# Mutating a minibinder against HypC

HypC is a small *Escherichia coli* protein that helps hydrogenase enzymes mature. The site considered here combines its N-terminus with nearby strands, loops and a helical surface, and a 91-residue minibinder starts out facing it with helices 1 and 3.

Target sequence: CIGVPGQIRTIDGNQAKVDVCGIQRDVDLTLVGSCDENGQPRVGQWVLVHVGFAMSVINEAEARDTLDALQNMFDVEPDVGALLYGEEK

Starting binder: SAMKIVAILVKQQQNTIYATSDRVYDEEPGLDNKDFIDKAMNQLAGLIDKVADEAYLEQEDGLSKDEIRPMVIFFFQFYIFHHLIKLKKNR

All structures and outcomes here are computed rather than measured, so read each binding effect as a prediction. Each variant is built from, and compared with, the best design so far.

## F81I

Q: Is F81I likely to make the binder stickier toward the target?

A: No, binding is predicted to be about unchanged. The binder's Phe81, on helix 3, rests against target Ile2 and Met73. Isoleucine cannot be placed reliably, but another hydrophobic side chain may serve about as well. Phe81 stays.

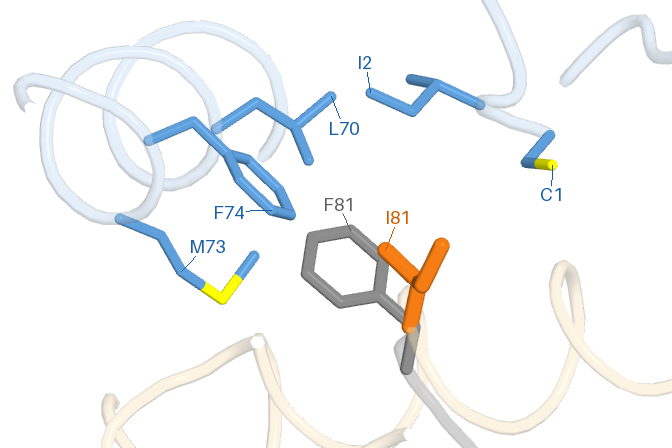
F81I is shown with the old side chain in gray, the new one in orange and target residues, including Ile2, Leu70 and Met73, in blue. Only one of the repeated predictions is pictured each time, with dashes for its possible hydrogen bonds; some don't hold up in repeat predictions, and the text doesn't count them.

## F75Q and F78N

Q: Do F75Q and F78N together weaken or strengthen the association?

A: They are predicted to weaken it. On helix 3, Phe75 contacts target His50, Val51 and Met55, while Phe78 contacts Gly3, Leu48, His50 and Met55. The new contacts are uncertain, but smaller, polar amides probably cover this largely nonpolar patch poorly.

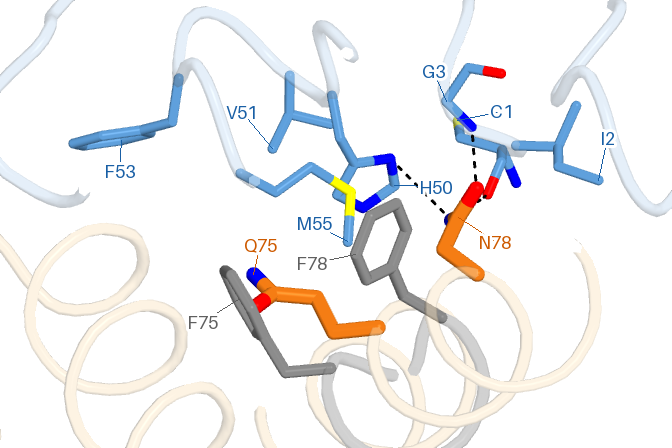
F75Q and F78N appear with target residues including Gly3, His50, Val51 and Met55.

## K86E and K89Y

Q: Is the variant with K86E and K89Y a stronger binder than the best design so far?

A: No, it is predicted to be weaker. On helix 3, Lys86 grazes target Glu62, and Lys89 forms a salt bridge with target Asp65. Neither replacement has a clear placement. Removing two positive charges and adding a negative one may suit this acidic surface poorly.

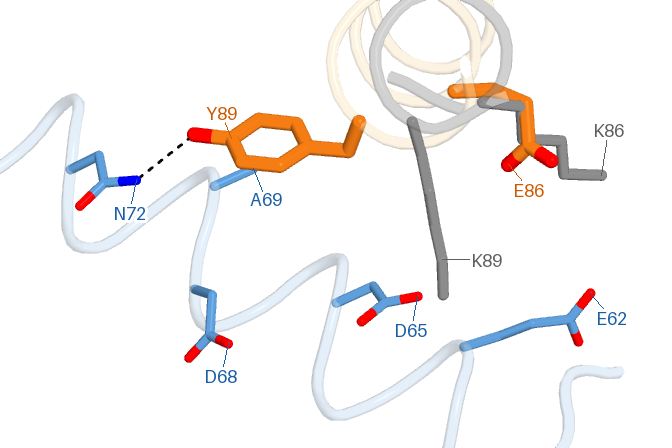
K86E and K89Y appear with target residues including Glu62, Asp65 and Asp68.

## F81M

Q: What happens to binding if we introduce F81M?

A: Predicted binding stays about level, so Phe81 remains. Whether methionine inherits the ring's contacts with target Ile2 and Met73 is unclear. Like isoleucine, it is hydrophobic, which suggests that this position can manage without an aromatic ring.

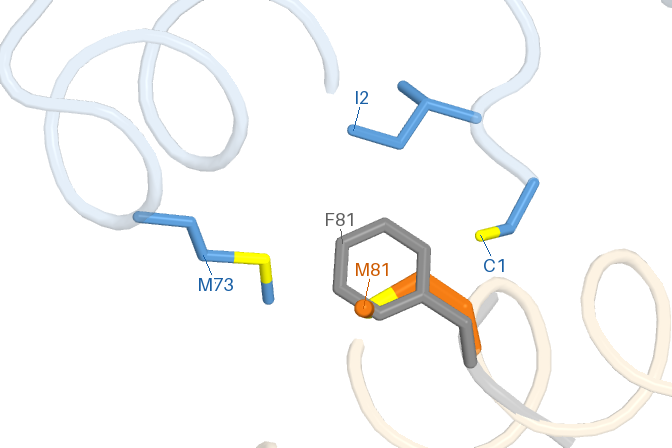
F81M is shown with target Cys1, Ile2 and Met73.

## F74Y and I85W

Q: Are F74Y and I85W likely to make the binder stickier?

A: No, expected binding is about the same, and neither helix 3 mutation is kept. The binder's Phe74 lies against target Cys1, His50 and Val51, with a backbone hydrogen bond to His50, whereas Tyr74 only brushes His50 and Glu88. Trp85 trades isoleucine's contact with target Ala69 for Asp65 and Thr66.

Nearby, Phe75 gains target Phe53, Phe81 exchanges target Met73 for Cys1, and His82 loses its packing and hydrogen bond to target Gly3. These gains and losses may cancel.

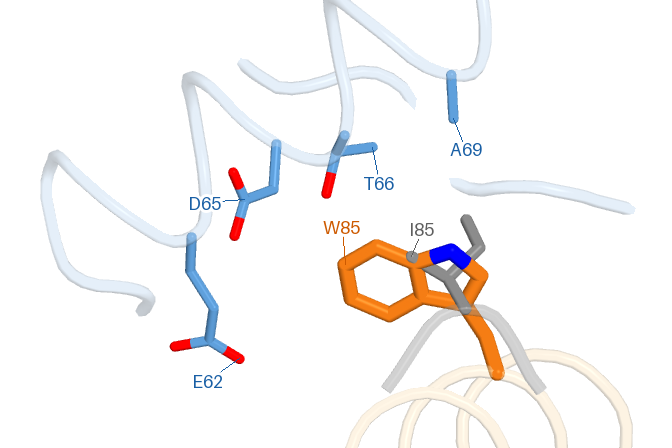
I85W is shown with target Glu62, Asp65, Thr66 and Ala69.

## K4T

Q: Does K4T weaken or strengthen the association?

A: It is predicted to do neither, so Lys4 stays. This helix 1 lysine hydrogen-bonds to target Thr30 and leans on Thr30 and Phe53. Threonine's contacts are unresolved, but a short polar residue seems tolerable here.

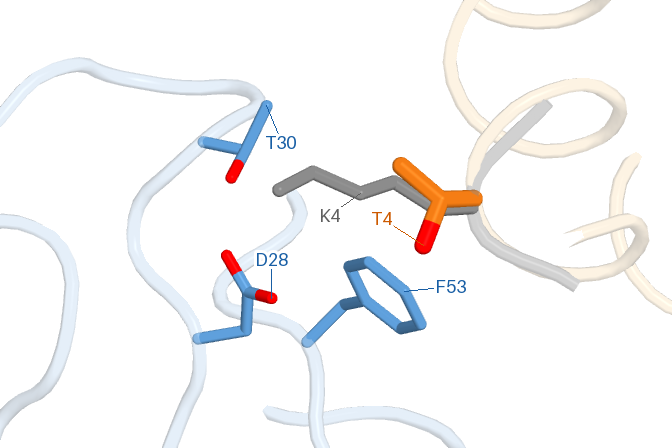
K4T is shown with target Asp28, Thr30 and Phe53.

## I8S

Q: Is the I8S variant a stronger binder than the best design so far?

A: No, it is modelled as weaker. Ile8, on helix 1, only skims target Thr30 and Leu31, and serine's placement is uncertain, so contacts explain little. Serine might make the helix or its packing less stable.

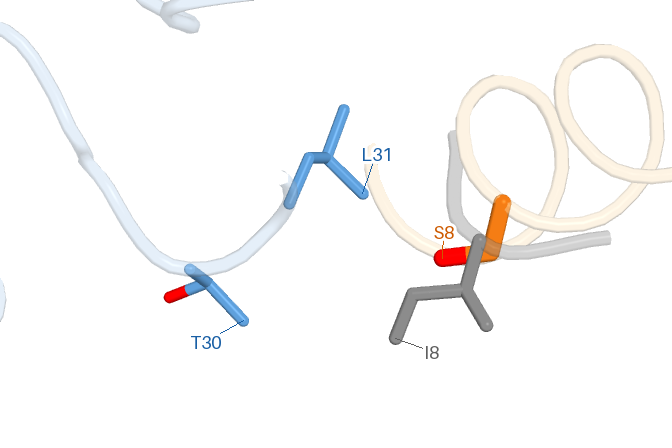
I8S is shown with target Thr30 and Leu31.

## F75Y

Q: Suppose we introduce F75Y. What happens to binding?

A: Predicted binding decreases. Tyrosine adds a hydroxyl to the ring that sits against target His50, Val51 and Met55. Its own contacts are uncertain, but the site may lack the room or a hydrogen-bond partner for that group.

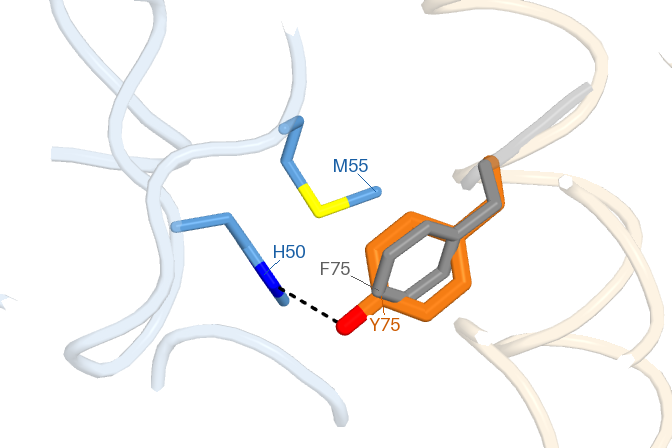
F75Y is shown with target His50 and Met55, with the old binder overlaid on the new pose.

## K89N

Q: Is K89N likely to make the binder stickier?

A: No, the prediction is about unchanged. Asparagine has no reliable placement and, being neutral, cannot keep Lys89's salt bridge to target Asp65. Losing that bridge therefore seems insufficient to explain the result for K86E with K89Y. The starting binder remains the best design so far.

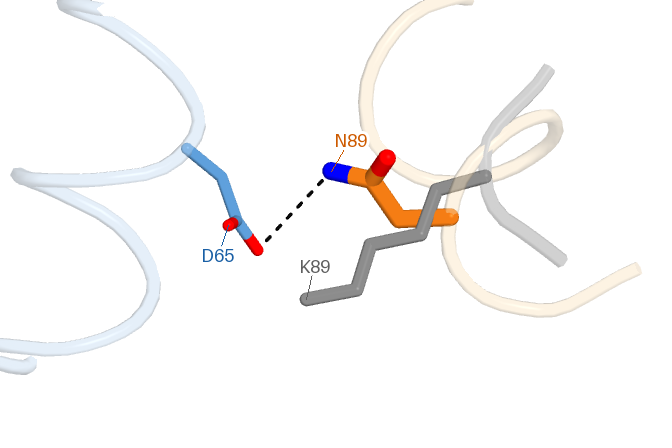
K89N is shown with target Asp65.

## N33V

Q: Does N33V weaken or strengthen the association?

A: It is predicted to strengthen it, and N33V is carried forward. Neither asparagine nor valine makes a consistent target contact from this helix 2 position, but the binder's Lys4 gains a salt bridge with target Asp28. The benefit may be indirect, perhaps through a shift in how the helices sit.

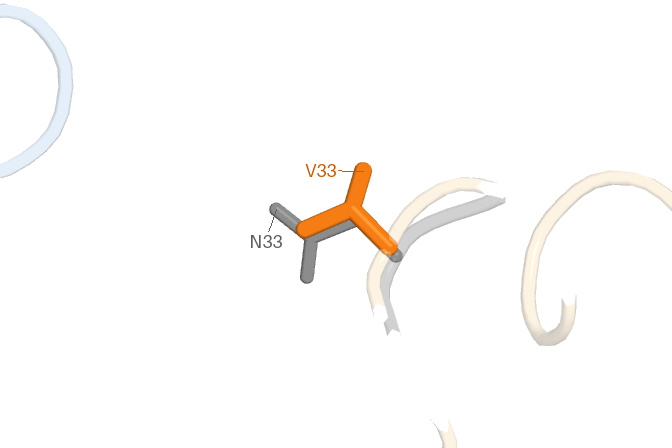
N33V is shown with no target residue close enough to draw.

## K11H and K88R

Q: Do K11H and K88R make a stronger binder than the best design so far?

A: No, it is predicted to be far weaker. Lys11, on helix 1, lies against target Leu31, while Lys88, on helix 3, has no regular target partner. Neither new side chain can be located with confidence. Histidine may fail to reproduce the packing of lysine's long stem, but this pair cannot separate the two effects.

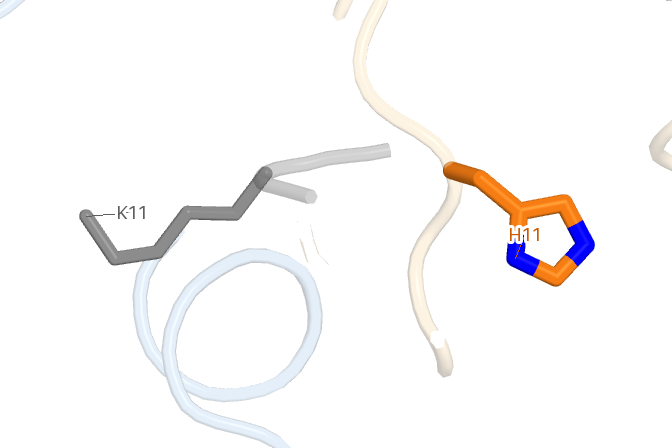
K11H is shown with the old binder overlaid on the new pose and no target residue close enough to draw.

## D32S and K88R

Q: What happens to binding if we introduce D32S and K88R?

A: Predicted binding increases, and both mutations join N33V. Neither old residue held a lasting target contact. Now Arg88 forms a salt bridge with target Glu77, and Ser32, in a loop, lightly touches the same glutamate. The binder's Val33 adds a backbone hydrogen bond to Glu77, and Phe75 gains target Phe53.

Removing a negative charge near Glu77 may complement the new bridge, though neither mutation is tested alone. Arginine's presence here also makes K11H the likelier cause of the previous result.

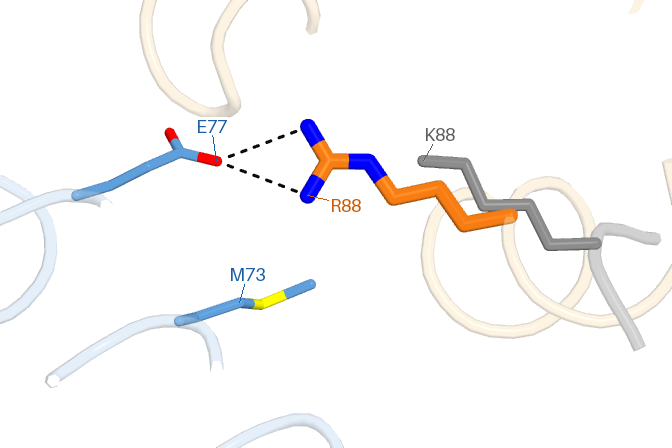
K88R is shown with target Met73 and Glu77.

## K4I and F81Y

Q: Are K4I and F81Y likely to make the binder stickier?

A: No, it is expected to be far less sticky. By now Lys4 pairs with target Asp28 and touches Thr30 and Phe53, while Phe81 nestles among target Ile2, Leu70, Met73 and Leu84. The new contacts are unknown, but isoleucine cannot form the salt bridge, and tyrosine may push a hydroxyl into a nonpolar cluster. Either or both could be responsible.

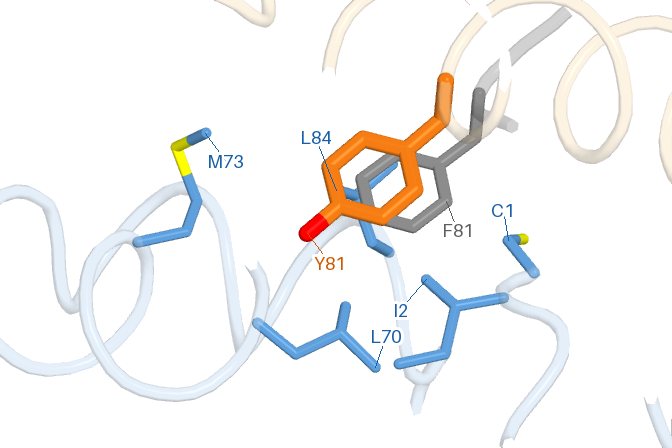
F81Y appears with target residues including Ile2, Leu70, Met73 and Leu84.

## F75E and F78N

Q: Do F75E and F78N weaken or strengthen the association?

A: They are predicted to weaken it greatly. Together, the two phenylalanines cover target Gly3, Leu48, His50, Val51, Phe53 and Met55. Their replacements have no dependable placement, but they probably give up hydrophobic packing, and burying glutamate's charge would add a further cost.

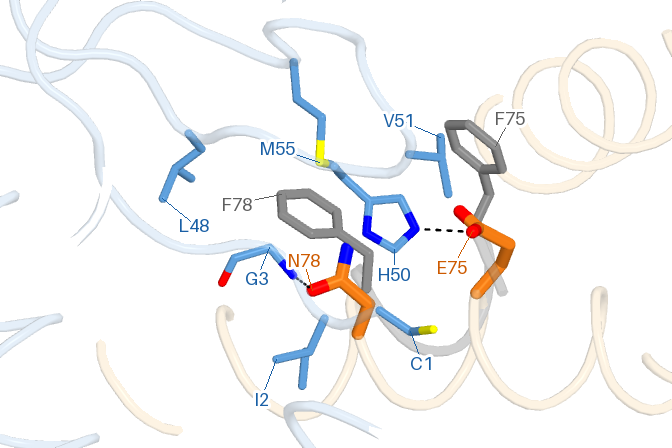
F75E and F78N appear with target residues including Leu48, His50, Val51 and Met55.

## F75Y in a new background

Q: With N33V, D32S and K88R in place, does F75Y give a stronger binder?

A: No, it is predicted to be far weaker. Phe75 now touches target Phe53 as well as His50, Val51 and Met55. Tyrosine's position is again uncertain, but a loss in both backgrounds suggests that this patch accommodates the hydroxyl poorly.

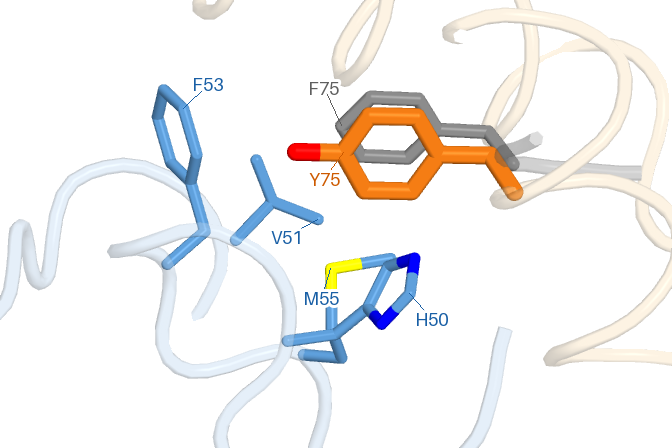
F75Y is shown with target His50, Val51, Phe53 and Met55.

## F74D

Q: Suppose we introduce F74D. What happens to binding?

A: Predicted binding increases greatly, and F74D is kept. The binder's Phe74 rested on target His50 and Val51, with a backbone hydrogen bond to His50. Asp74 hydrogen-bonds to both His50 and the backbone of target Cys1. Meanwhile, Phe78 gains contact with Cys1, and Phe75 loses target Phe53.

A compact carboxylate probably suits these polar groups better than a ring does, especially as Cys1 begins the chain and may carry a positive charge.

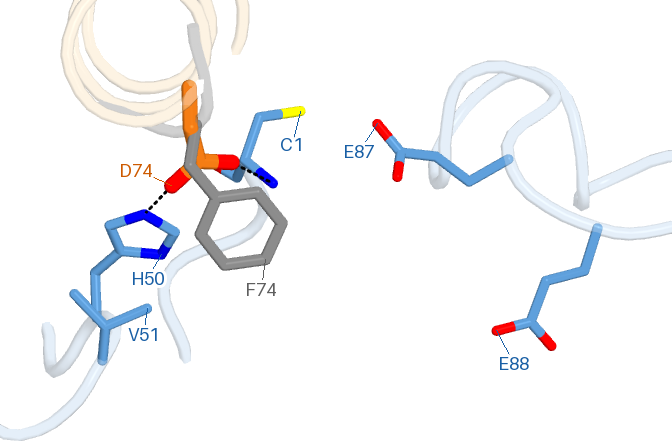
F74D appears with target residues including Cys1, His50 and Val51.

## S21I

Q: Is S21I likely to make the binder stickier?

A: No, it is predicted to be less sticky, so Ser21 stays. Neither residue engages the target consistently from this helix 1 position. Elsewhere, Lys4 gains a hydrogen bond to target Thr30, Ile85 reaches target Met73, and Phe78 loses target Cys1. These mixed shifts do not clearly explain the result.

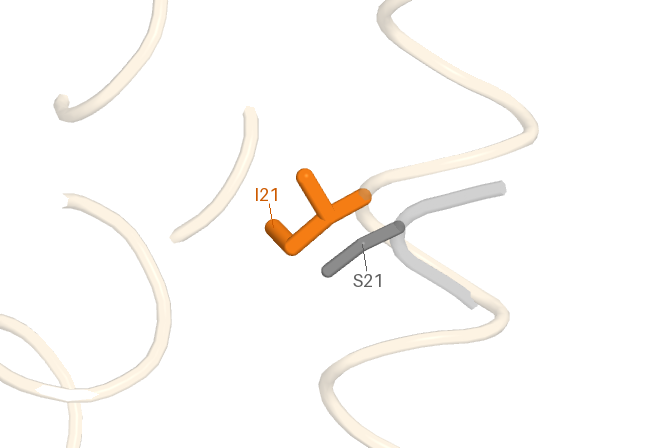
S21I is shown with no target residue close enough to draw.

## The resulting design

The best design overall carries D32S, N33V, F74D and K88R. It is predicted to bind far better than the starting binder, and its interface is modelled with confidence.

Final binder: SAMKIVAILVKQQQNTIYATSDRVYDEEPGLSVKDFIDKAMNQLAGLIDKVADEAYLEQEDGLSKDEIRPMVIDFFQFYIFHHLIKLRKNR

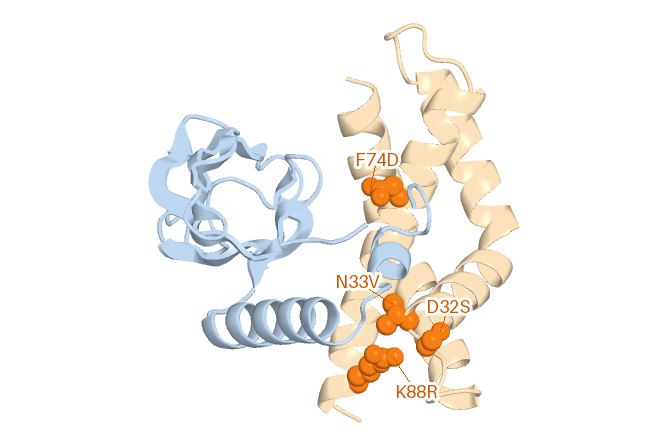
The final complex shows the target in pale blue, the binder in pale orange and the side chains that differ from the start as orange spheres.

## What HypC wants from a binder

The predictions favor a hydrophobic center on binder helix 3, with Phe75 and Phe78 covering the patch around target Leu48, His50, Val51 and Met55. Binder position 81 suits a nonpolar side chain facing target Ile2 and Met73, with isoleucine and methionine matching phenylalanine in the starting design.

Around that center, they favor polar partners: Asp74 for target Cys1 and His50, and Ser32 together with Arg88, which meet target Glu77 when introduced. Valine is preferred over asparagine at position 33 and ends up against target Met73 and Leu83. On helix 1, Lys4 pairs with target Asp28, and Lys11 rests on target Leu31. Lys89's salt bridge appears dispensable.

The predictions argue against tyrosine at binder position 75, polar replacements at 75 and 78 together, I8S and S21I. They also disfavor K86E with K89Y, K11H with K88R, and K4I with F81Y, although each mutation's share within those pairs remains uncertain.